The target was an ABM domain-containing protein from fungi of the order Pleosporales. Its binding site comprised a helical stretch, the loop that follows it and an adjoining strand.

Target sequence: MPSKPGAIVTVLYRRTSDLTFNAAYYLSTHIPLFTEKWTPHGLLGATLCEATADSEFAYTVVTEWKDAEGFSTAMKDEQESKIIMNDVPNFTSGAPIFVVGKILSKNTAEKI

The starting binder was a helical miniprotein of 63 residues: MPREEWRELLESIRELMALLDDPEGREEARRRYRERMARYRSSPELAQYAEALEVAYRQVLGE

Modelled complex:
Amino acid sequence: MPSKPGAIVTVLYRRTSDLTFNAAYYLSTHIPLFTEKWTPHGLLGATLCEATADSEFAYTVVTEWKDAEGFSTAMKDEQESKIIMNDVPNFTSGAPIFVVGKILSKNTAEKI
Amino acid sequence: MPREEWRELLESIRELMALLDDPEGREEARRRYRERMARYRSSPELAQYAEALEVAYRQVLGE
């Protein structure tokens, strides 16, 4: 069974003077919530990053998926999407910008 | 920030994606996108929603 990602969906939160983002809640509550619902659709992992201070984005989330079609299926599921969407205002005031990328190539230095 | 605008943005993205399952859904998706964008662009408070919706729309429709 392939466990290598075929797609990356990057979520970006633009740095604005009024952005709020509760990283502790994201890690403790939001990640487990969407992991449960999206793993059956091919979600392989998620990484939350606080961007450097000079970036126009304050927070980014890199999600890895078996393929982009799994992400599309997950987003189209009305019941699951409502559960996950209803949680977003609990951790941020920002509108998520997402970019779906099919992986064309991955060049990895030695990694554990 | 209004929670209702959050739900509307994400539901709009889901609806756009669902319309593409219908071979004739592309024009309806464009119509809904234009209507929603007009609302988001009418107010500075909604500008971030316009950006998010535009990025999603272009990826979903390949435009």
């Amino acid at each position: 069974m392939p466990s290598k990602p075929g797609a990356i969906v990057t979520v970006l939160y633009r740095r604005t003077s009024d952005l709020t983002f509760n990283a502790a809640y994201y890690l403790s509550t939001h990640i487990p919530l969407f992991t449960e619902k999206w793993t059956p659709h091919g979600l392989l992992g998620a990484t939350l990053c606080e961007a450097t201070a000079d970036s126009e984005f304050a927070y980014t989330v890199v999600t890895e998926w078996k393929d982009a079609e799994g992400f599309s299926t997950a987003m189209k599921d009305e019941q699951e999407s409502k559960i996950i969407m209803n949680d977003v205002p609990n951790f941020t005031s920002g509108a998520p910008i997402f970019v779906v990328g099919k992986i064309l190539s991955k060049n990895t230095a030695e990694k554990i | 920030m209004p929670r209702e605008e959050w739900r509307e943005l994400l539901e709009s993205i889901r609806e756009l994606m669902a319309l593409l399952d219908d071979p004739e859904g592309r024009e309806e998706a464009r119509r809904r996108y234009r209507e929603r964008m007009a609302r988001y662009r009418s107010s500075p408070e909604l500008a971030q929603y316009a950006e998010a919706l535009e990025v999603a729309y272009r990826q979903v429709l390949g435009e």

All structures and binding outcomes here were computed; none came from an experiment. Each design altered the incumbent, the best binder up to that point, and every changed residue belongs to the binder.

## Design 1

Leu9 to Ile and Arg14 to Tyr in helix 1 accompanied Gln59 to Ile in helix 3. Leu9 had grazed target Ala95, Arg14 had rested against target Lys76 and Glu78, and Gln59 had hydrogen-bonded to the target backbone at Phe98 and Val100.

The predicted effect was weaker binding. No reliable pose emerged, leaving the cause unclear.

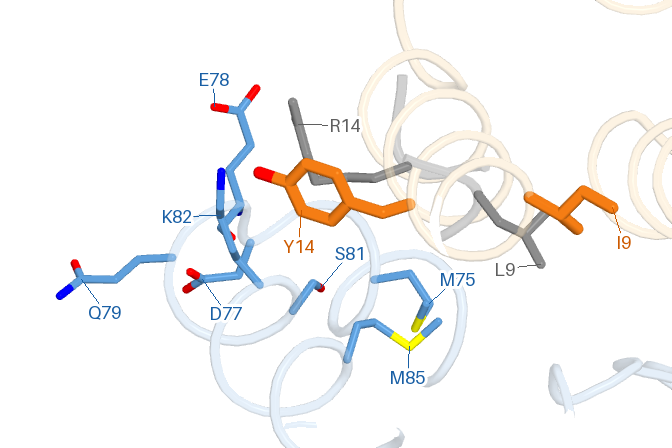
Arg14 to Tyr and Leu9 to Ile near target Met75, Glu78 and Met85, with old side chains gray, new ones orange and target residues blue. Dashes in these pictures mark polar contacts in a single prediction; some don't hold up in repeat predictions, and the text doesn't count them.

## Design 2

Asp21 to Ser, in helix 1, replaced a salt bridge partner of target Lys76.

The predicted affinity far exceeded the incumbent's, and the change was kept. Ser21 hydrogen-bonded to target Ser72, while binder Arg14 reached the backbone of target Met75. A small, neutral hydroxyl probably let the helix settle more favorably.

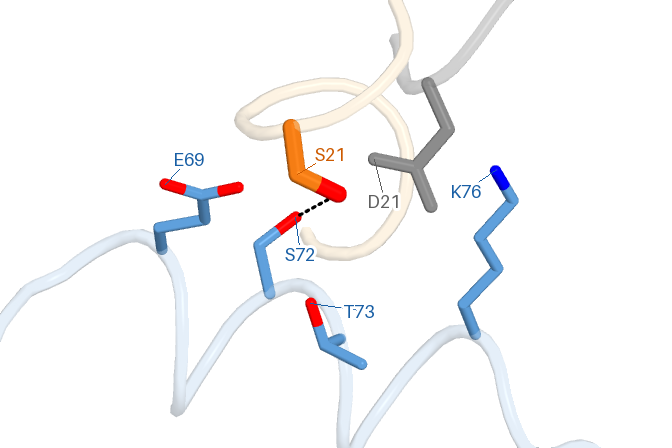
Asp21 to Ser near target Glu69, Ser72 and Lys76, with the old binder laid onto the new pose.

## Design 3

Ile13 to Tyr came with Ala52 to Ile. Ile13 had packed against target Phe98, and Ala52 had skimmed target Ala95 through Ile97.

Modelled affinity decreased sharply, and no dependable pose was found. Either larger side chain may have crowded the interface.

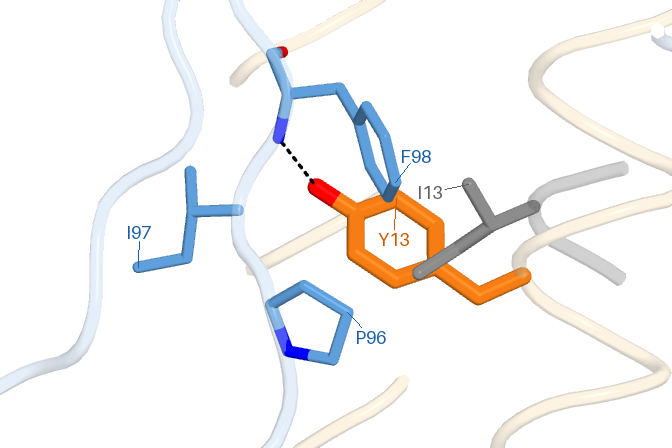
Ile13 to Tyr beside target Pro96, Ile97 and Phe98.

## Design 4

Met17 to Leu altered a helix 1 residue nestled among target Phe71, Met75, Phe98 and Val100.

Incorporating it was predicted to leave affinity about the same, so the incumbent stayed. Leucine retained these partners except Val100, apparently filling the hydrophobic patch adequately.

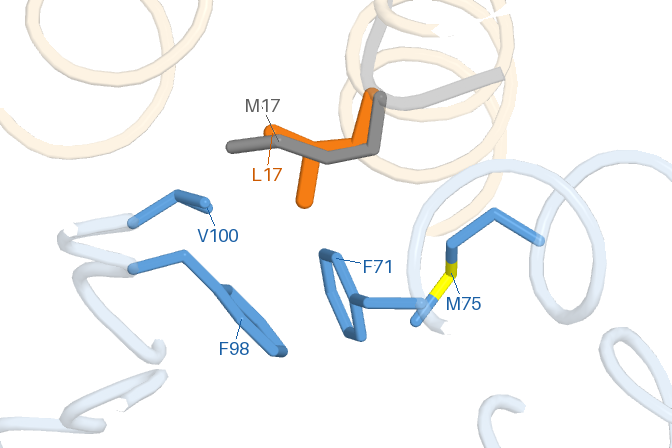
Met17 to Leu among target Phe71, Met75, Phe98 and Val100.

## Design 5

Glu51 to Asp and Gln59 to Lys both lay in helix 3. Glu51 had formed a salt bridge with the target's Arg14 and touched its Ile97; Gln59 had bonded to the target strand.

The computed strength of binding shrank greatly. Neither replacement held a steady contact. Aspartate was probably too short, and lysine cannot both donate and accept hydrogen bonds as an amide does.

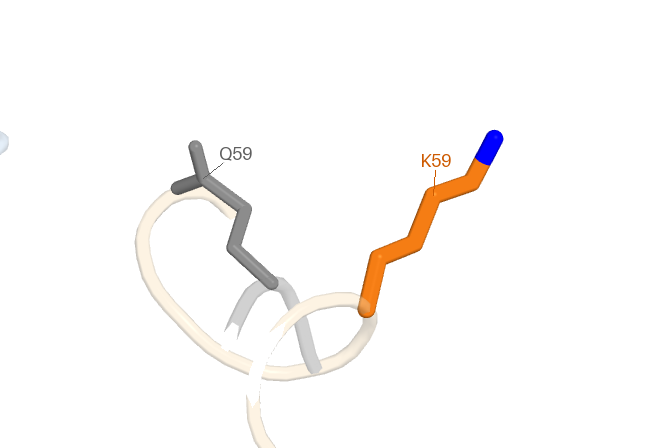
Gln59 to Lys, with the old binder laid onto the new pose and no target residue close enough to draw.

## Design 6

Helix 1 received Trp6 to Leu, Ser12 to Phe and Met17 to Ile. Trp6 had covered target Val88, Pro89 and Ser93 through Pro96, Ser12 had lacked a steady partner, and Met17 had filled the hydrophobic patch.

The predicted effect was much weaker binding. Leu6 covered less of the loop, Phe12 found no partner, and Ile17 kept only target Met75. Thinner packing at either site could explain the loss.

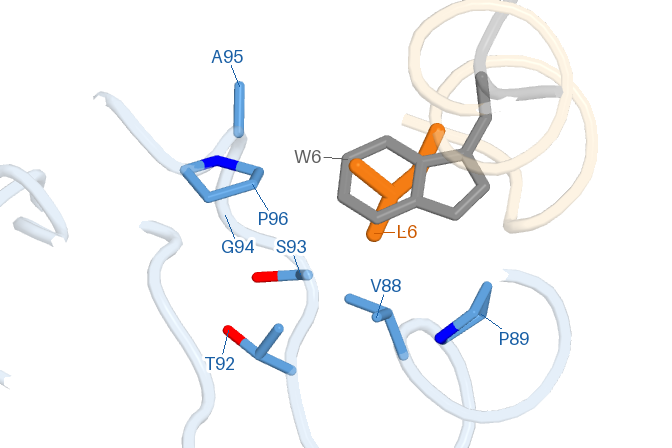
Trp6 to Leu against target Val88, Pro89 and Thr92 through Pro96.

## Design 7

Trp6 to Phe was paired with Tyr49 to Asn in helix 3. Trp6 had spread across the target loop, whereas Tyr49 had only brushed target Ala95.

The predicted affinity exceeded the incumbent's, and both changes carried forward. Phe6 preserved most of the packing, and Asn49 hydrogen-bonded to the target backbone at Ser93 and Ala95. Those bonds may have helped, though neither change was tested alone.

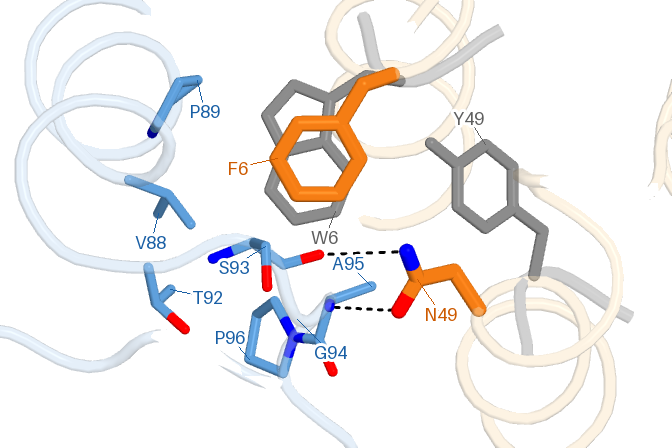
Trp6 to Phe and Tyr49 to Asn around target Pro89, Ser93 and Ala95.

## Design 8

Arg3 to Leu joined Val55 to Pro. Arg3 had lightly touched target Pro89, and Val55 had leaned on target Ile97.

Modelled affinity decreased steeply, with no trustworthy pose. Proline lacks the backbone hydrogen a helix needs, so it may have distorted helix 3.

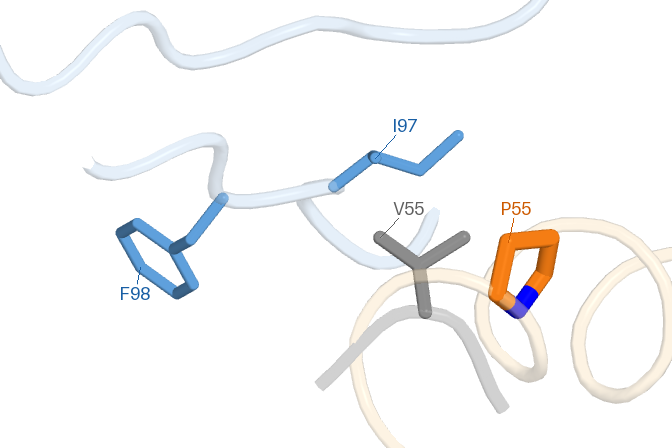
Val55 to Pro near target Ile97 and Phe98, with the variant laid onto the earlier pose.

## Design 9

This design combined Phe6 to Trp, Arg14 to Lys and Leu19 to Tyr. Phe6 had covered the target loop, and Leu19 had grazed target Ser72. Binder Arg14 had hydrogen-bonded to target Met75 and Ser81 and paired with Glu78.

Incorporating these was predicted to reduce affinity greatly. Trp6 touched more of the loop and Tyr19 remained peripheral. Lys14 kept the salt bridge but lost the hydrogen bonds, hinting that charge alone could not replace arginine.

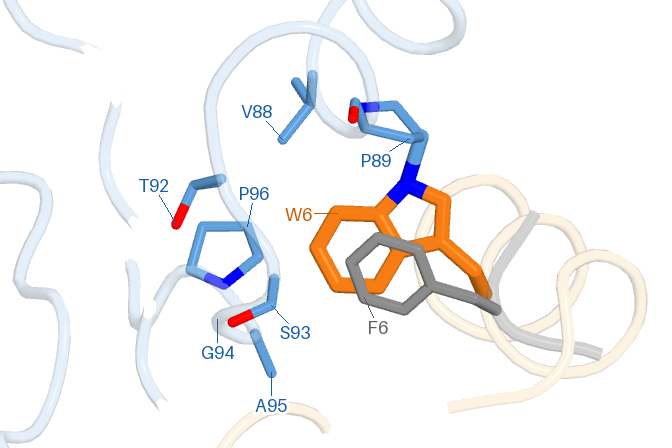
Phe6 to Trp against target Val88, Pro89 and Thr92 through Pro96.

## Design 10

Ile13 to Met, Arg14 to Phe and Ala52 to Pro came together. Ile13 had touched target Phe98, Arg14 had bonded to the target's helical stretch, and Ala52 had met target Ala95 and Ile97.

The computed strength of binding shrank markedly. Met13 added target Pro96, Phe14 reached target Ile84 and Phe98, and Pro52 kept alanine's partners. Losing arginine's polar bonds or straining helix 3 may have outweighed the added packing.

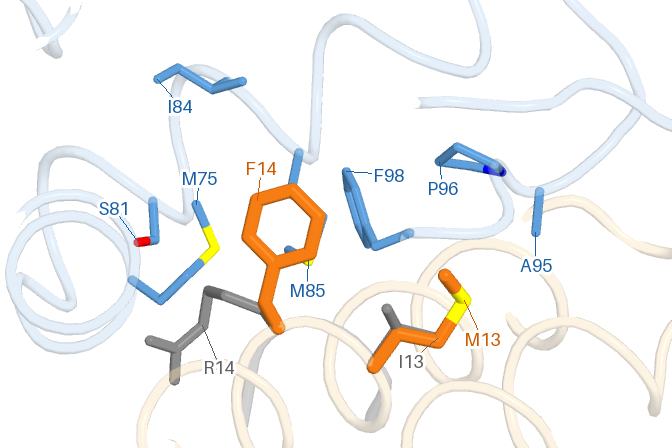
Arg14 to Phe and Ile13 to Met near target Met75, Met85 and Phe98.

## Design 11

Ala18 to Leu accompanied Gln59 to Ile. Ala18 had sat against target Met75 and Lys76, with a backbone hydrogen bond to Ser72; Gln59 had held the target strand.

The expected effect was far weaker binding. Leu18 touched target Lys76 and Glu78 but lost the Ser72 bond, and Ile59 made no steady contact. Crowding or the missing strand bonds could have been responsible.

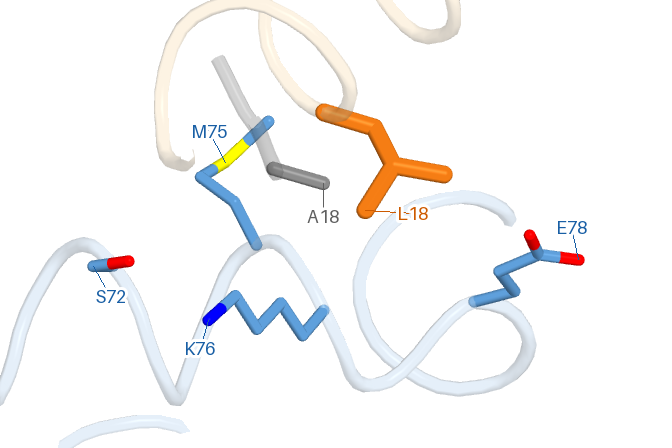
Ala18 to Leu near target Ser72, Met75, Lys76 and Glu78.

## Design 12

The changes were Arg7 to Leu, Arg32 to Lys and Asn49 to Phe. Arg7 had brushed target Pro89, Arg32 in helix 2 had lacked a steady partner, and Asn49 had bonded to the target loop.

The predicted affinity surpassed the incumbent's, and all three were kept. Leu7 packed against target Asn86 and Pro89, Phe49 lay on target Ala95, and Lys32 stayed uninvolved. Hydrophobic contact plausibly more than repaid the lost hydrogen bonds.

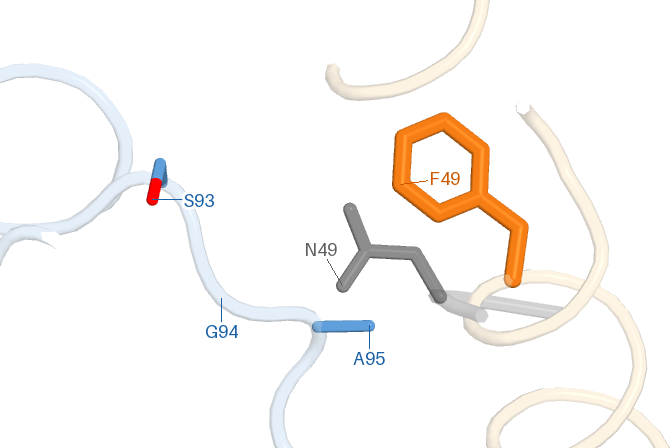
Asn49 to Phe beside target Ser93, Gly94 and Ala95.

## Design 13

Ser12 to Ala came with Ser21 to Asp. Ser12 had made no lasting contact, while Ser21 had bonded to target Ser72.

Modelled affinity decreased. Ala12 had no partner either. Asp21 still bonded to Ser72 but sat near target Glu69, suggesting charge repulsion and agreeing with design 2.

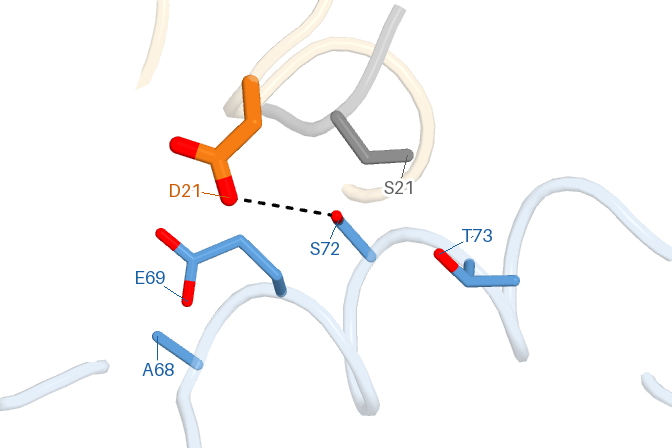
Ser21 to Asp near target Glu69, Ser72 and Thr73.

## Design 14

Glu11 to Met, Leu19 to Tyr and Glu51 to Tyr were combined. Glu11 had touched target Lys82 near the like-charged Glu78, Leu19 had skimmed target Ser72, and Glu51 had paired with target Arg14.

Incorporating them was predicted to reduce affinity. Met11 added target Met85, and Tyr19 made no steady contact. Tyr51 kept its packing but lacked the salt bridge, a possible cause.

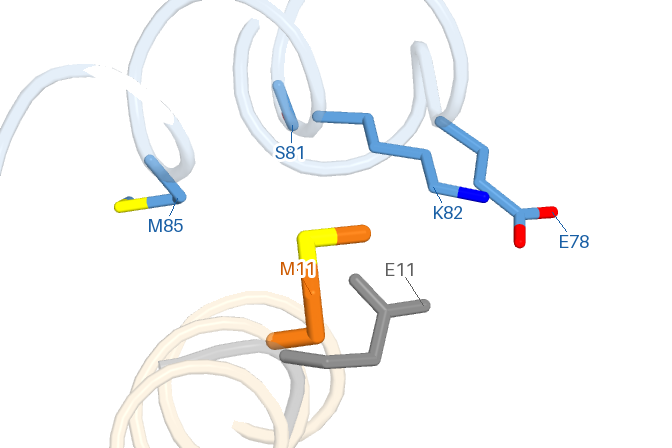
Glu11 to Met near target Glu78, Lys82 and Met85.

## Design 15

Phe6 to His joined Phe49 to Ile and Gln59 to Tyr. Both phenylalanines had packed against the target loop, and Gln59 had bonded to the strand.

The computed strength of binding shrank substantially. His6 hydrogen-bonded to the backbone of target Gly94 but left Ala95, while Ile49 and Tyr59 held no steady contacts. The new bond apparently could not offset those losses.

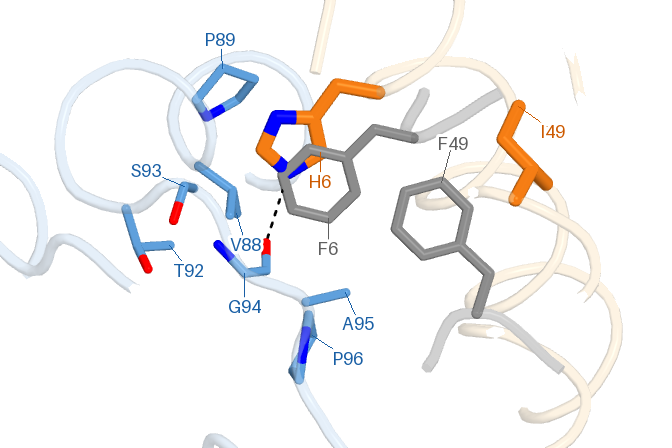
Phe6 to His and Phe49 to Ile around target Pro89, Gly94 and Ala95.

## Design 16

Met1 to His altered the binder's first residue, which had rested on target Ser93.

Binding was predicted to be neither stronger nor weaker, and the incumbent remained. His1 only grazed Ser93, suggesting that this terminal contact mattered little.

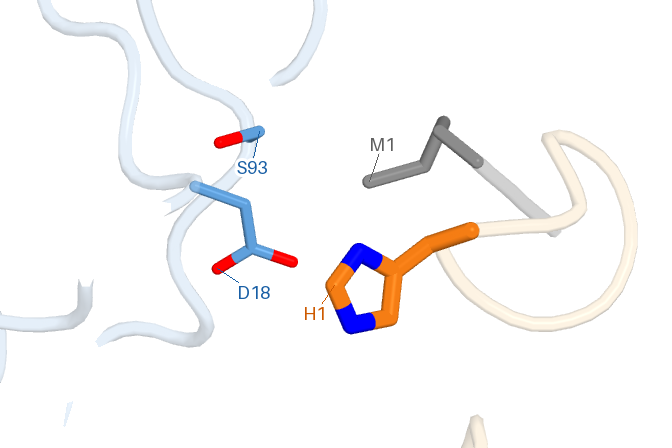
Met1 to His near target Asp18 and Ser93.

## Design 17

Ala18 to Tyr was paired with Gln59 to Ile. Ala18 had fitted against target Ser72, Met75 and Lys76, and Gln59 had bonded to the target strand.

The predicted affinity trailed far behind the incumbent's. Tyr18 kept Met75 and Lys76 but lost the Ser72 bond, and Ile59 only skimmed the strand. As in design 11, either loss could have been to blame.

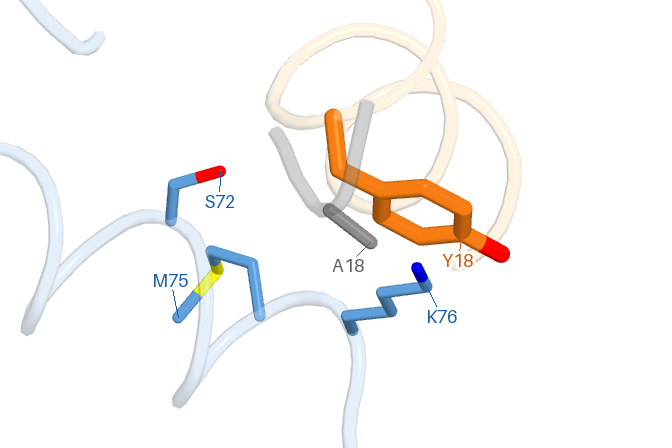
Ala18 to Tyr near target Ser72, Met75 and Lys76.

## What the target wanted

Design 12 was the best overall, with a confidently modelled interface and far stronger predicted binding than the start. It carried Phe6, Leu7, Ser21, Lys32 and Phe49.

Final sequence: MPREEFLELLESIRELMALLSDPEGREEARRKYRERMARYRSSPELAQFAEALEVAYRQVLGE

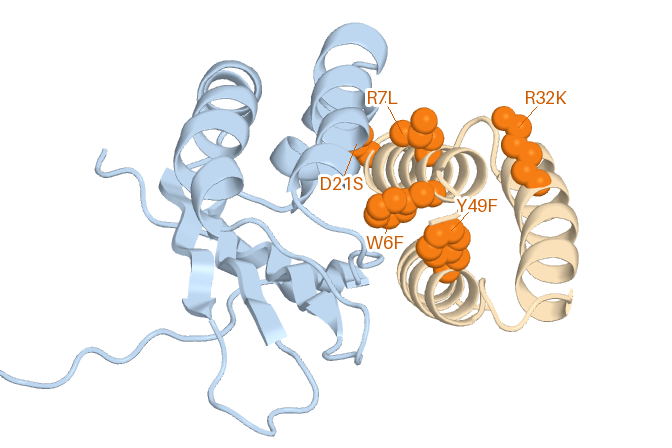
The final complex, with the target pale blue, the binder pale orange and side chains that differ from the start as orange spheres.

The predictions favored a hydrophobic face on binder helix 1: an aromatic ring at position 6 over the target loop, leucines at 7 and 10 near target Pro89, isoleucine at 13 against target Phe98, and methionine or leucine at 17 beside target Phe71 and Met75. On helix 3, binder position 49 could meet the loop with either asparagine or phenylalanine.

Around that core, they favored binder Arg14 against the target's helical stretch, small Ala18 and neutral Ser21 beside target Ser72, Glu51 opposite the target's Arg14, and Gln59 on the strand backbone. Every design that replaced binder Arg14, Glu51 or Gln59 fared worse, though always with other changes present.

The clearest thing to avoid was aspartate at binder position 21, near target Glu69. More tentatively, the predictions also disfavored bulk at binder position 18 and proline within helix 3.